A nanobody against earthworm extracellular globin-1

The binder covers a mostly helical surface of extracellular globin-1 from earthworms (Lumbricina). Two helices and the loop between them supply much of the site, where exposed aromatic and aliphatic side chains lie among charged ones, and another helix contributes at one edge.

Target sequence: ECLVTEGLKVKLQWASAFGHAHQRVAFGLELWKGILREHPEIKAPFSRVRGDNIYSPQFGAHSQRVLSGLDITISMLDTPDMLAAQLAHLKVQHVERNLKPEFFDIFLKHLLHVLGDRLGTHFDFGAWHDCVDQIIDGIKDI

Starting nanobody sequence: QVQLVETGGGLVQPGGSLRLSCTASGFTFEYNILTWYRQAPGKQRELVAVIFGESGLQNYTDSVRGRFTISRDNTKNMVYLQMNSLKPEDTAVYYCNVLGTRSWGQGTQVTVSS

Structure prediction before any mutation:
Amino acid sequence: ECLVTEGLKVKLQWASAFGHAHQRVAFGLELWKGILREHPEIKAPFSRVRGDNIYSPQFGAHSQRVLSGLDITISMLDTPDMLAAQLAHLKVQHVERNLKPEFFDIFLKHLLHVLGDRLGTHFDFGAWHDCVDQIIDGIKDI
Amino acid sequence: QVQLVETGGGLVQPGGSLRLSCTASGFTFEYNILTWYRQAPGKQRELVAVIFGESGLQNYTDSVRGRFTISRDNTKNMVYLQMNSLKPEDTAVYYCNVLGTRSWGQGTQVTVSS
């Protein structure tokens, strides 16, 4: 469960780790390199956005769309009614794309790795795990 | 299925040390985030320490920082918690966990009393 105090920590740390402009592109590259290194089979659902080449402009745009959705969702951690509406919207989108539930656990794992790398000893793993786990549970079709 | 087995608990006096070990079967630790939690009687399970798979970054709850050290041995699928300068408030059942699993082991009891 994502406590109010945990949500505030997540918002602050996200702003620092995600950064601006080229920092956001680098964040996305590091995230998807980790995901695809461990699970190369995940490329197939992303062929329409050039999942075969994570350095392509098509995949870069896709990566930024995914992270922007997360960014918007994090901004709502302290507004429960808006958060619920956002998660319901994202759930519909992911059902329409036929994404398997286990992908979200893989995504969470690699997201936390990138955040840990960027934030170092300041990274509040407990707060992030609780809050992102709540987000992902709201999106999973399970 | 993932199976988690914690060992190394026991009764120690304040100021003493223990080393906890955990094994998991069913997947490799290498890419995974490994954690130790503890649960004291009448309290909720709380995070104690975390170690990241690729970076090796370690983080600790404030009450154990400087006294406890998490480490891993990926070749043996083992995670460890070295506990030094133990205090009575460290008394709890200690559990390891692998991020993304819903399974818990039986834990290992650590009791710190004179």

Numbering is sequential along each chain and follows no antibody scheme. All structures and binding effects here are predicted, not measured, and could be mistaken.

In the starting model, the binder's Ile33, Thr35, Leu47, Val50 and Phe52 gather around the target's Phe125. Binder Asn32 hydrogen bonds to target Lys109, and binder Glu54 forms a salt bridge with target Arg37. Each design is made from the best one so far, the parent, and compared with it. Substitutions are always in the binder.

The first design changes serine 55 to tyrosine in CDR2, and is predicted to bind more loosely than the parent. The serine hydrogen bonds to the target's Asp117, whereas the tyrosine design cannot be placed reliably on the target. Tyrosine keeps a hydroxyl but carries it much farther from the backbone, probably too far to preserve that bond.

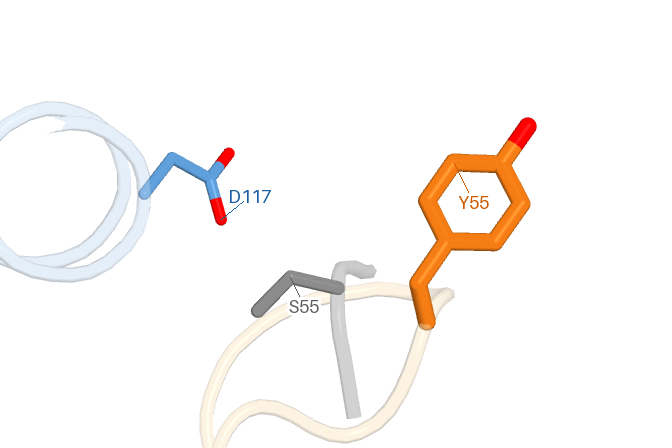
Serine 55 to tyrosine beside target Asp117, with the old side chain gray, the new one orange and target residues blue. The close-ups each come from a single predicted structure, whose polar contacts are dashed; only those that persist from model to model count as bonds in the text.

From what the model says, phenylalanine 52 to serine, also in CDR2, likely diminishes binding. The ring lies against the target's Leu112, His113, Gly116, Phe123 and Phe125, and without it no convincing complex emerges. A small polar side chain presumably leaves this largely nonpolar patch uncovered.

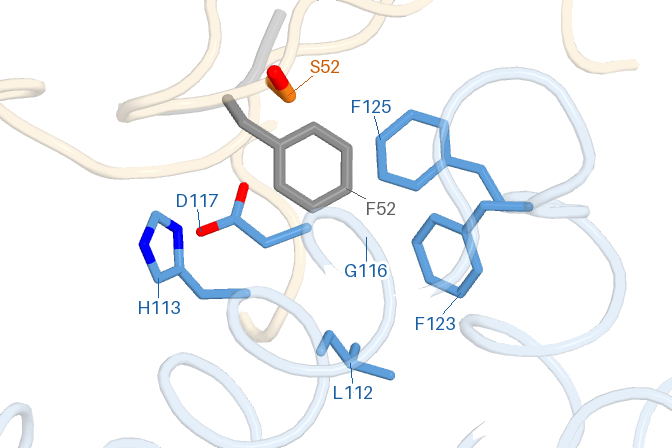
Phenylalanine 52 to serine, with target Leu112, His113, Gly116, Phe123 and Phe125.

Leucine 57 to asparagine leaves the nanobody about an equally good binder in the prediction. This CDR2 leucine rests on the target's Gly116 and Gly120, while asparagine only grazes Gly116 and Asp117. Elsewhere, binder Arg102 gains a salt bridge to target Asp105. Either the leucine contact is worth little or the new bridge makes up for it. The parent is kept.

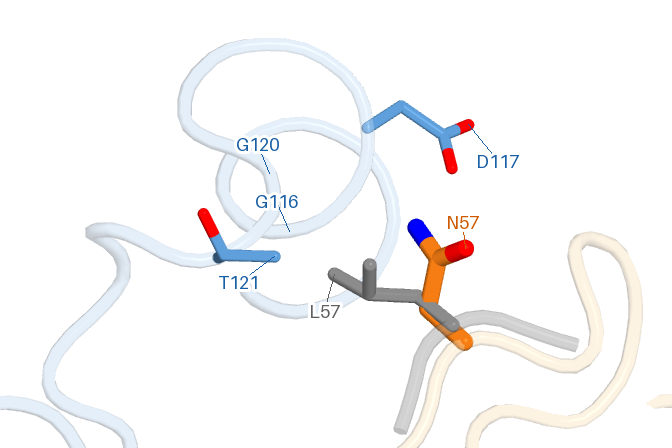
Leucine 57 to asparagine near target Gly116, Asp117, Gly120 and Thr121.

With leucine 57 to lysine, predicted binding comes out weaker than for the parent. The leucine's fit over the two target glycines gives way to an uncertain binding mode. A positive charge near the target's Asp117 looks reasonable, and the contacts do not explain the loss.

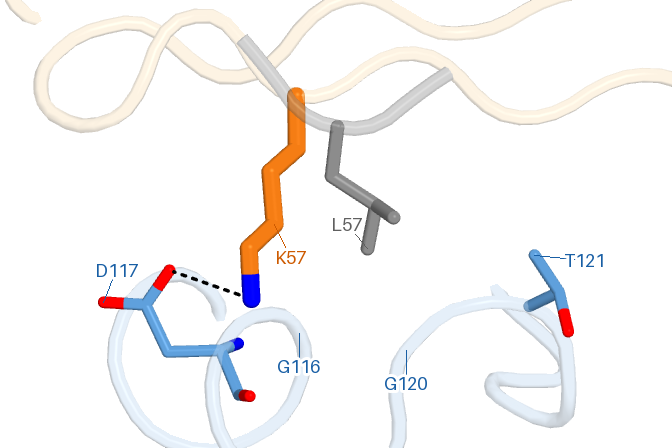
Leucine 57 to lysine near target Gly116, Asp117, Gly120 and Thr121.

If we introduce tyrosine 31 to glutamine in CDR1, we see looser binding in the model. The tyrosine leans on the target's Glu38, and the glutamine design finds no dependable orientation. A broad ring may offer a contact surface that a flexible amide cannot.

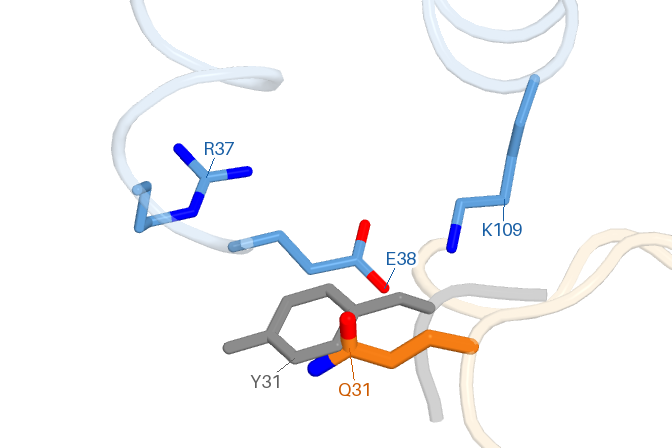
Tyrosine 31 to glutamine, with target Arg37, Glu38 and Lys109.

Isoleucine 33 to valine together with leucine 57 to phenylalanine is predicted to harm binding. In the parent, Ile33 of CDR1 touches the target's His113 and Phe125, and Leu57 covers the glycines. The new design has no trustworthy placement. Valine could leave a gap or phenylalanine could crowd the target backbone, but the two effects cannot be separated.

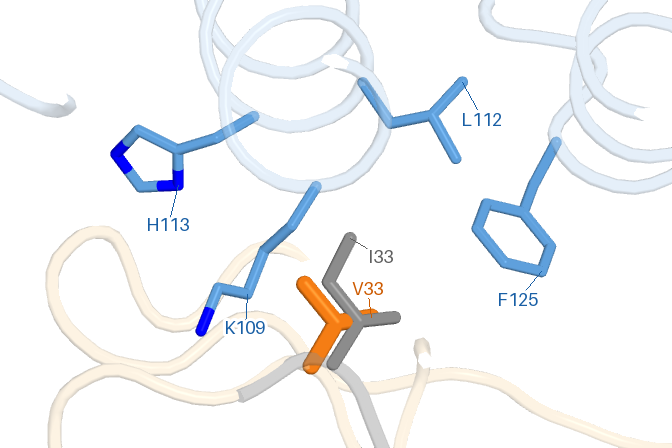
Isoleucine 33 to valine, with target Lys109, Leu112, His113 and Phe125.

Changing leucine 57 to methionine gives a binder expected to be on par with the parent, which stays in place. Methionine keeps the contact with the target's Gly116 and gives up Gly120. As with asparagine, losing part of the leucine's footprint seems to cost little.

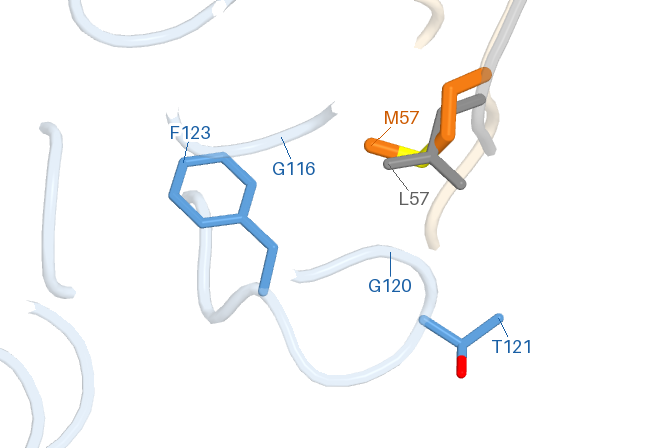
Leucine 57 to methionine, with target Gly116, Gly120, Thr121 and Phe123.

According to the model, threonine 35 to tyrosine likely weakens binding. This CDR1 threonine is one of the side chains surrounding the target's Phe125, and with tyrosine the complex is poorly defined. There is probably no room for another ring in that cluster.

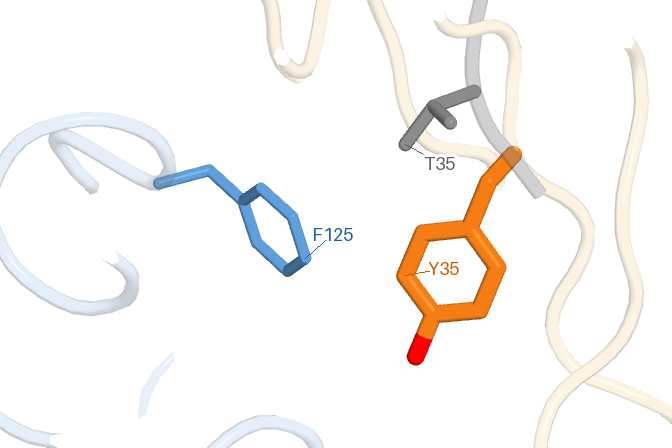
Threonine 35 to tyrosine beside target Phe125.

Leucine 57 to alanine with asparagine 59 to aspartate leaves a weaker predicted binder. The parent's Leu57 covers the target glycines, and its Asn59, also in CDR2, hydrogen bonds to the backbone of target Phe123. The pair of substitutions yields no reliable arrangement. Alanine removes contact area and aspartate lacks the amide's hydrogen bond donor, so either could be responsible.

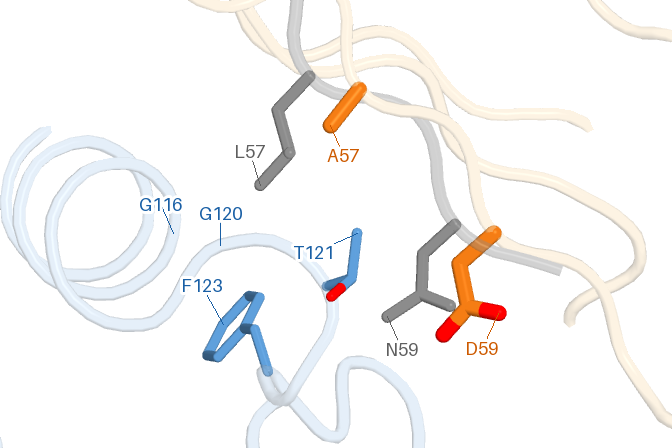
Leucine 57 to alanine and asparagine 59 to aspartate, with target Gly116, Gly120, Thr121 and Phe123.

With phenylalanine 52 to tyrosine, computed binding comes out weaker than the parent's. Phenylalanine fits among the target's Leu112, His113, Gly116, Phe123 and Phe125, yet one added hydroxyl leaves the model unsure where the binder sits. The patch may have neither space nor a polar partner for it.

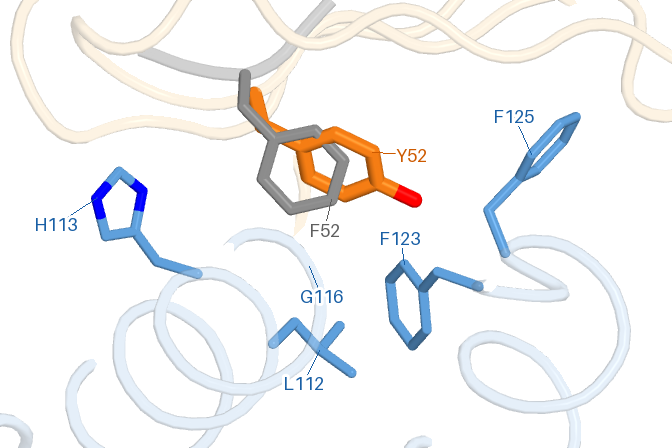
Phenylalanine 52 to tyrosine, with target Leu112, His113, Gly116, Phe123 and Phe125.

If we introduce tyrosine 31 to phenylalanine, we see tighter predicted binding. The ring keeps its contact with the target's Glu38 and now reaches Arg37 too, although binder Gly53 loses a backbone hydrogen bond to target His113. Taken with the glutamine result, this suggests that the ring is the useful part and settles better without a hydroxyl. This design becomes the parent.

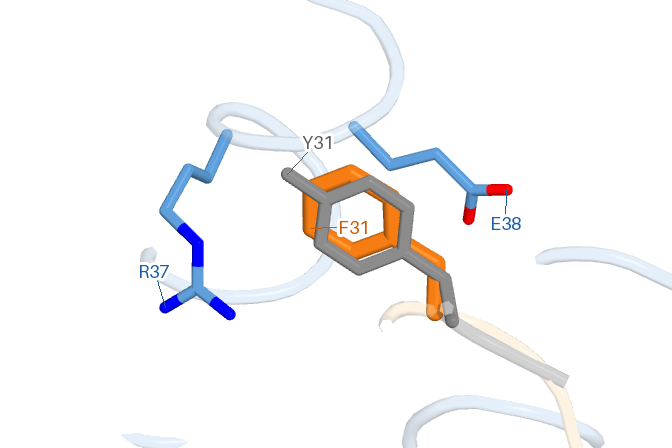
Tyrosine 31 to phenylalanine beside target Arg37 and Glu38.

For binding to the target, isoleucine 33 to glutamine is predicted to be very harmful. In this parent the isoleucine nestles against the target's Leu112, His113 and Phe125, while the glutamine design has no credible docked position. Burying an amide among these side chains would mean stripping away its water with little in return.

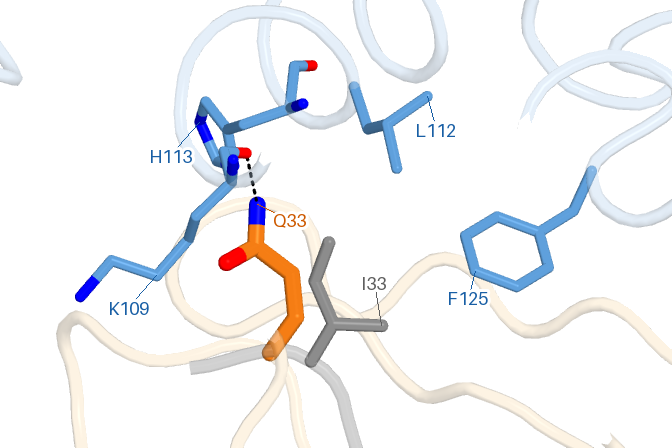
Isoleucine 33 to glutamine, with target Lys109, Leu112, His113 and Phe125.

Changing leucine 99 to valine in CDR3 gives a binder predicted to be tighter than the parent. Leucine touches the target's Lys109 and His129. Valine keeps His129 and trades Lys109 for Leu108 and Phe125, and binder Arg102 gains a salt bridge to target Asp137. The benefit may come from closer engagement of the nonpolar residues, from the new bridge, or from both. Val99 is carried forward with Phe31.

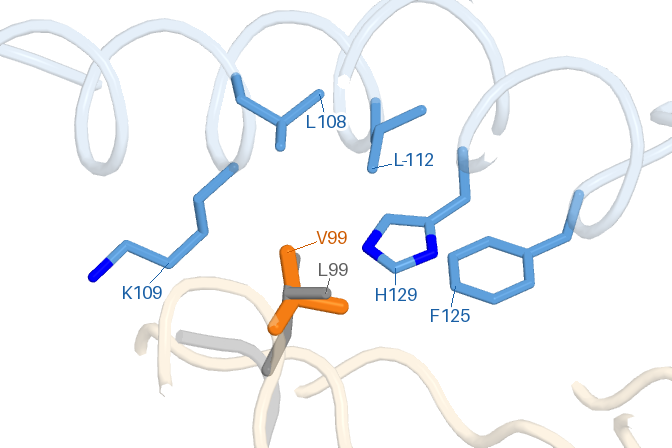
Leucine 99 to valine, with target Leu108, Lys109, Leu112, Phe125 and His129.

From what the model says, phenylalanine 52 to tryptophan likely diminishes binding. Tryptophan keeps the contacts with the target's His113, Phe123 and Phe125, adds Gly116, and swaps the nonpolar contact with Leu112 for a hydrogen bond to its backbone. These contacts alone do not account for the decline. Since serine and tyrosine also fare worse, the patch seems closely matched to phenylalanine's size and shape.

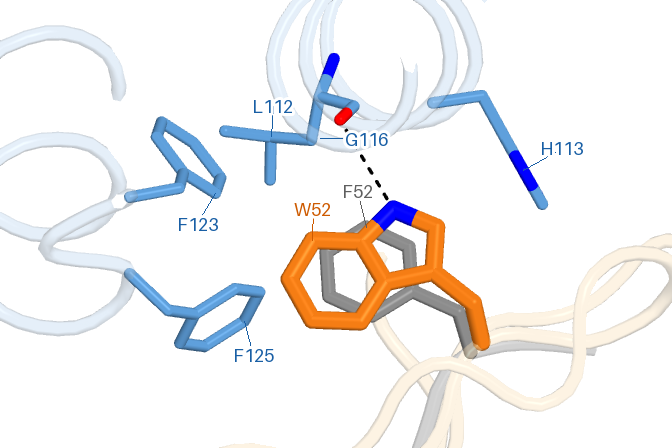
Phenylalanine 52 to tryptophan, with target Leu112, His113, Gly116, Phe123 and Phe125.

Leucine 57 to arginine together with valine 99 to phenylalanine leaves a far stronger binder in the prediction. Where leucine simply rested on the target's Gly116 and Gly120, arginine lies along Gly116, hydrogen bonds to its backbone and forms a salt bridge with Asp117. Phe99 keeps valine's contacts with target Leu108, Phe125 and His129 and extends to Lys109, Leu112 and Val132. Elsewhere, the backbone of binder Phe31 hydrogen bonds to target Lys109, which binder Ile33 now also touches. The binder's framework Tyr37 gains a hydrogen bond to target His129, while its Phe52 loses touch with target Leu112.

Both substitutions make chemical sense. A guanidinium group can serve a backbone carbonyl and a carboxylate at once, perhaps more readily than lysine's amine, and a phenyl ring can fill out a hydrophobic groove. Neither is tested alone, so the credit belongs to the pair, and both enter the new parent.

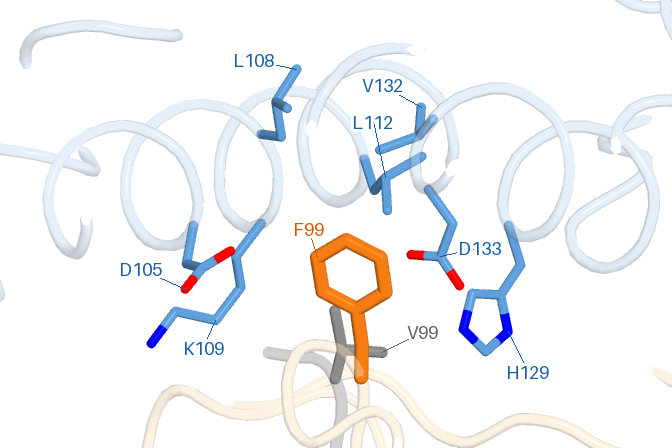
Valine 99 to phenylalanine, with target Leu108, Lys109, Leu112, His129 and Val132.

With arginine 102 to lysine in CDR3, modelled binding comes out weaker than for the parent. Arginine lies against the target's Asp133 and forms salt bridges with both Asp133 and Asp137, despite the like charge of target Lys140 nearby. Lysine only brushes Asp137. Binder Phe52 regains target Leu112, but the Phe31 hydrogen bond goes, as does the packing of binder Tyr37 and Leu47 against target His129 and Gly126, respectively. Charge alone appears insufficient without arginine's reach and forked tip.

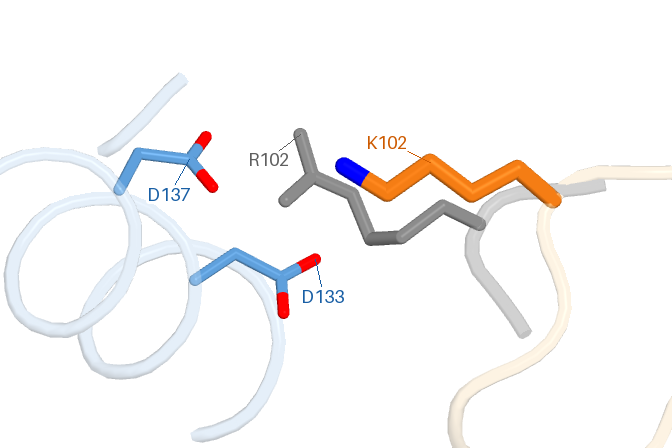
Arginine 102 to lysine beside target Asp133 and Asp137.

If we introduce glycine 53 to serine with arginine 102 to asparagine, we see much looser predicted binding. In this parent the backbone of Gly53 again hydrogen bonds to the target's His113, and serine keeps that bond and adds another. Asn102, however, makes no lasting contact with the target, so the aspartate bridges disappear. Binder Phe52 recovers target Leu112, while binder Tyr37 lets go of target His129 and binder Leu47 leaves target Gly126. The lysine result makes the loss of arginine a plausible cause, though a cost from replacing the flexible glycine cannot be excluded.

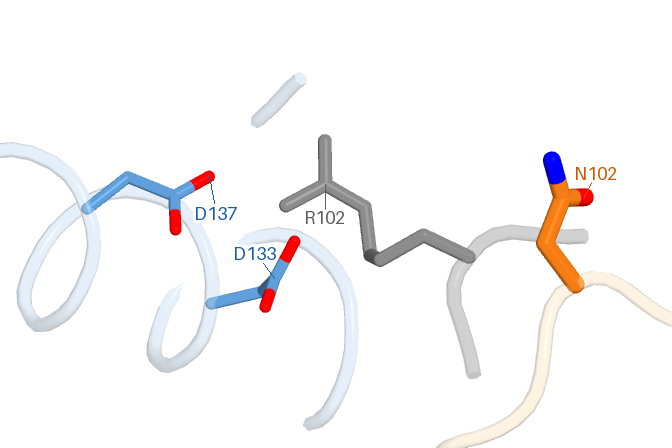
Arginine 102 to asparagine beside target Asp133 and Asp137.

For binding to the target, phenylalanine 31 to histidine is predicted to be harmful. Histidine still touches the target's Glu38, but the backbone hydrogen bond to target Lys109 is lost. Binder Glu54 gains packing and a backbone hydrogen bond with target His113, yet also comes close to the like-charged Glu38. As glutamine and tyrosine are also less favorable here, the position seems to prefer a wholly nonpolar ring.

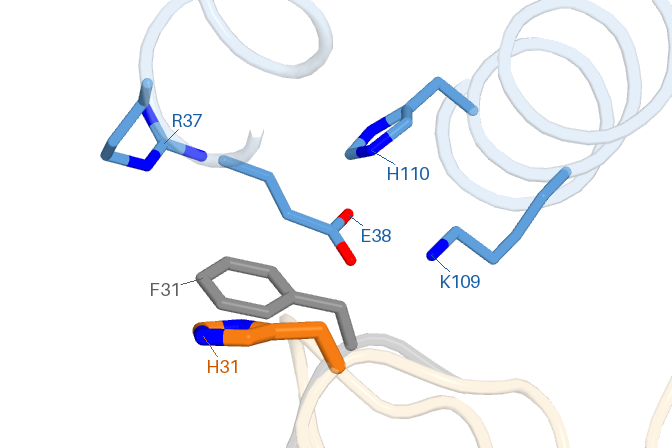
Phenylalanine 31 to histidine, with target Arg37, Glu38, Lys109 and His110.

The best design overall carries tyrosine 31 to phenylalanine, leucine 57 to arginine and leucine 99 to phenylalanine, the last by way of valine. It is predicted to bind far better than the starting nanobody, and its interface is modelled with confidence.

Final sequence: QVQLVETGGGLVQPGGSLRLSCTASGFTFEFNILTWYRQAPGKQRELVAVIFGESGRQNYTDSVRGRFTISRDNTKNMVYLQMNSLKPEDTAVYYCNVFGTRSWGQGTQVTVSS

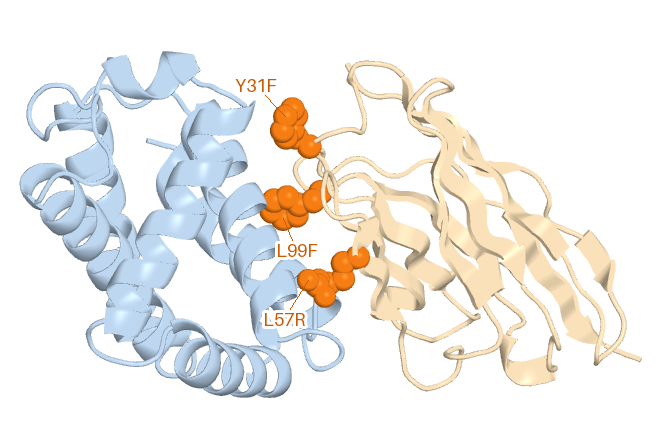
The whole final complex, with the target pale blue, the binder pale orange and the side chains that differ from the start as orange spheres.

The predictions favor a closely fitted, mostly nonpolar center around the target's Leu112, His113 and Phe125. On the binder, that means phenylalanine at 52, an aliphatic side chain such as isoleucine at 33 and a small one such as threonine at 35, with Leu47 and Val50 alongside. Position 99 does well with a hydrophobic residue that reaches target Leu108 and Phe125, and position 31 with a plain phenyl ring against target Glu38.

Around that center, the predictions favor arginines facing the target's aspartates: Arg102 toward Asp133 and Asp137, and Arg57 toward Asp117, though the support for Arg57 comes only in combination with Phe99. The best design also keeps Ser55, along with binder Asn32 bonded to target Lys109, binder Glu54 paired with target Arg37, and binder Asn59 bonded to the target backbone at Gly120, Thr121 and Phe123. The predictions argue against polar side chains at 31 and 33, tyrosine's bulk at 35 or 55, a smaller or larger residue at 52, and lysine as a stand-in for either arginine.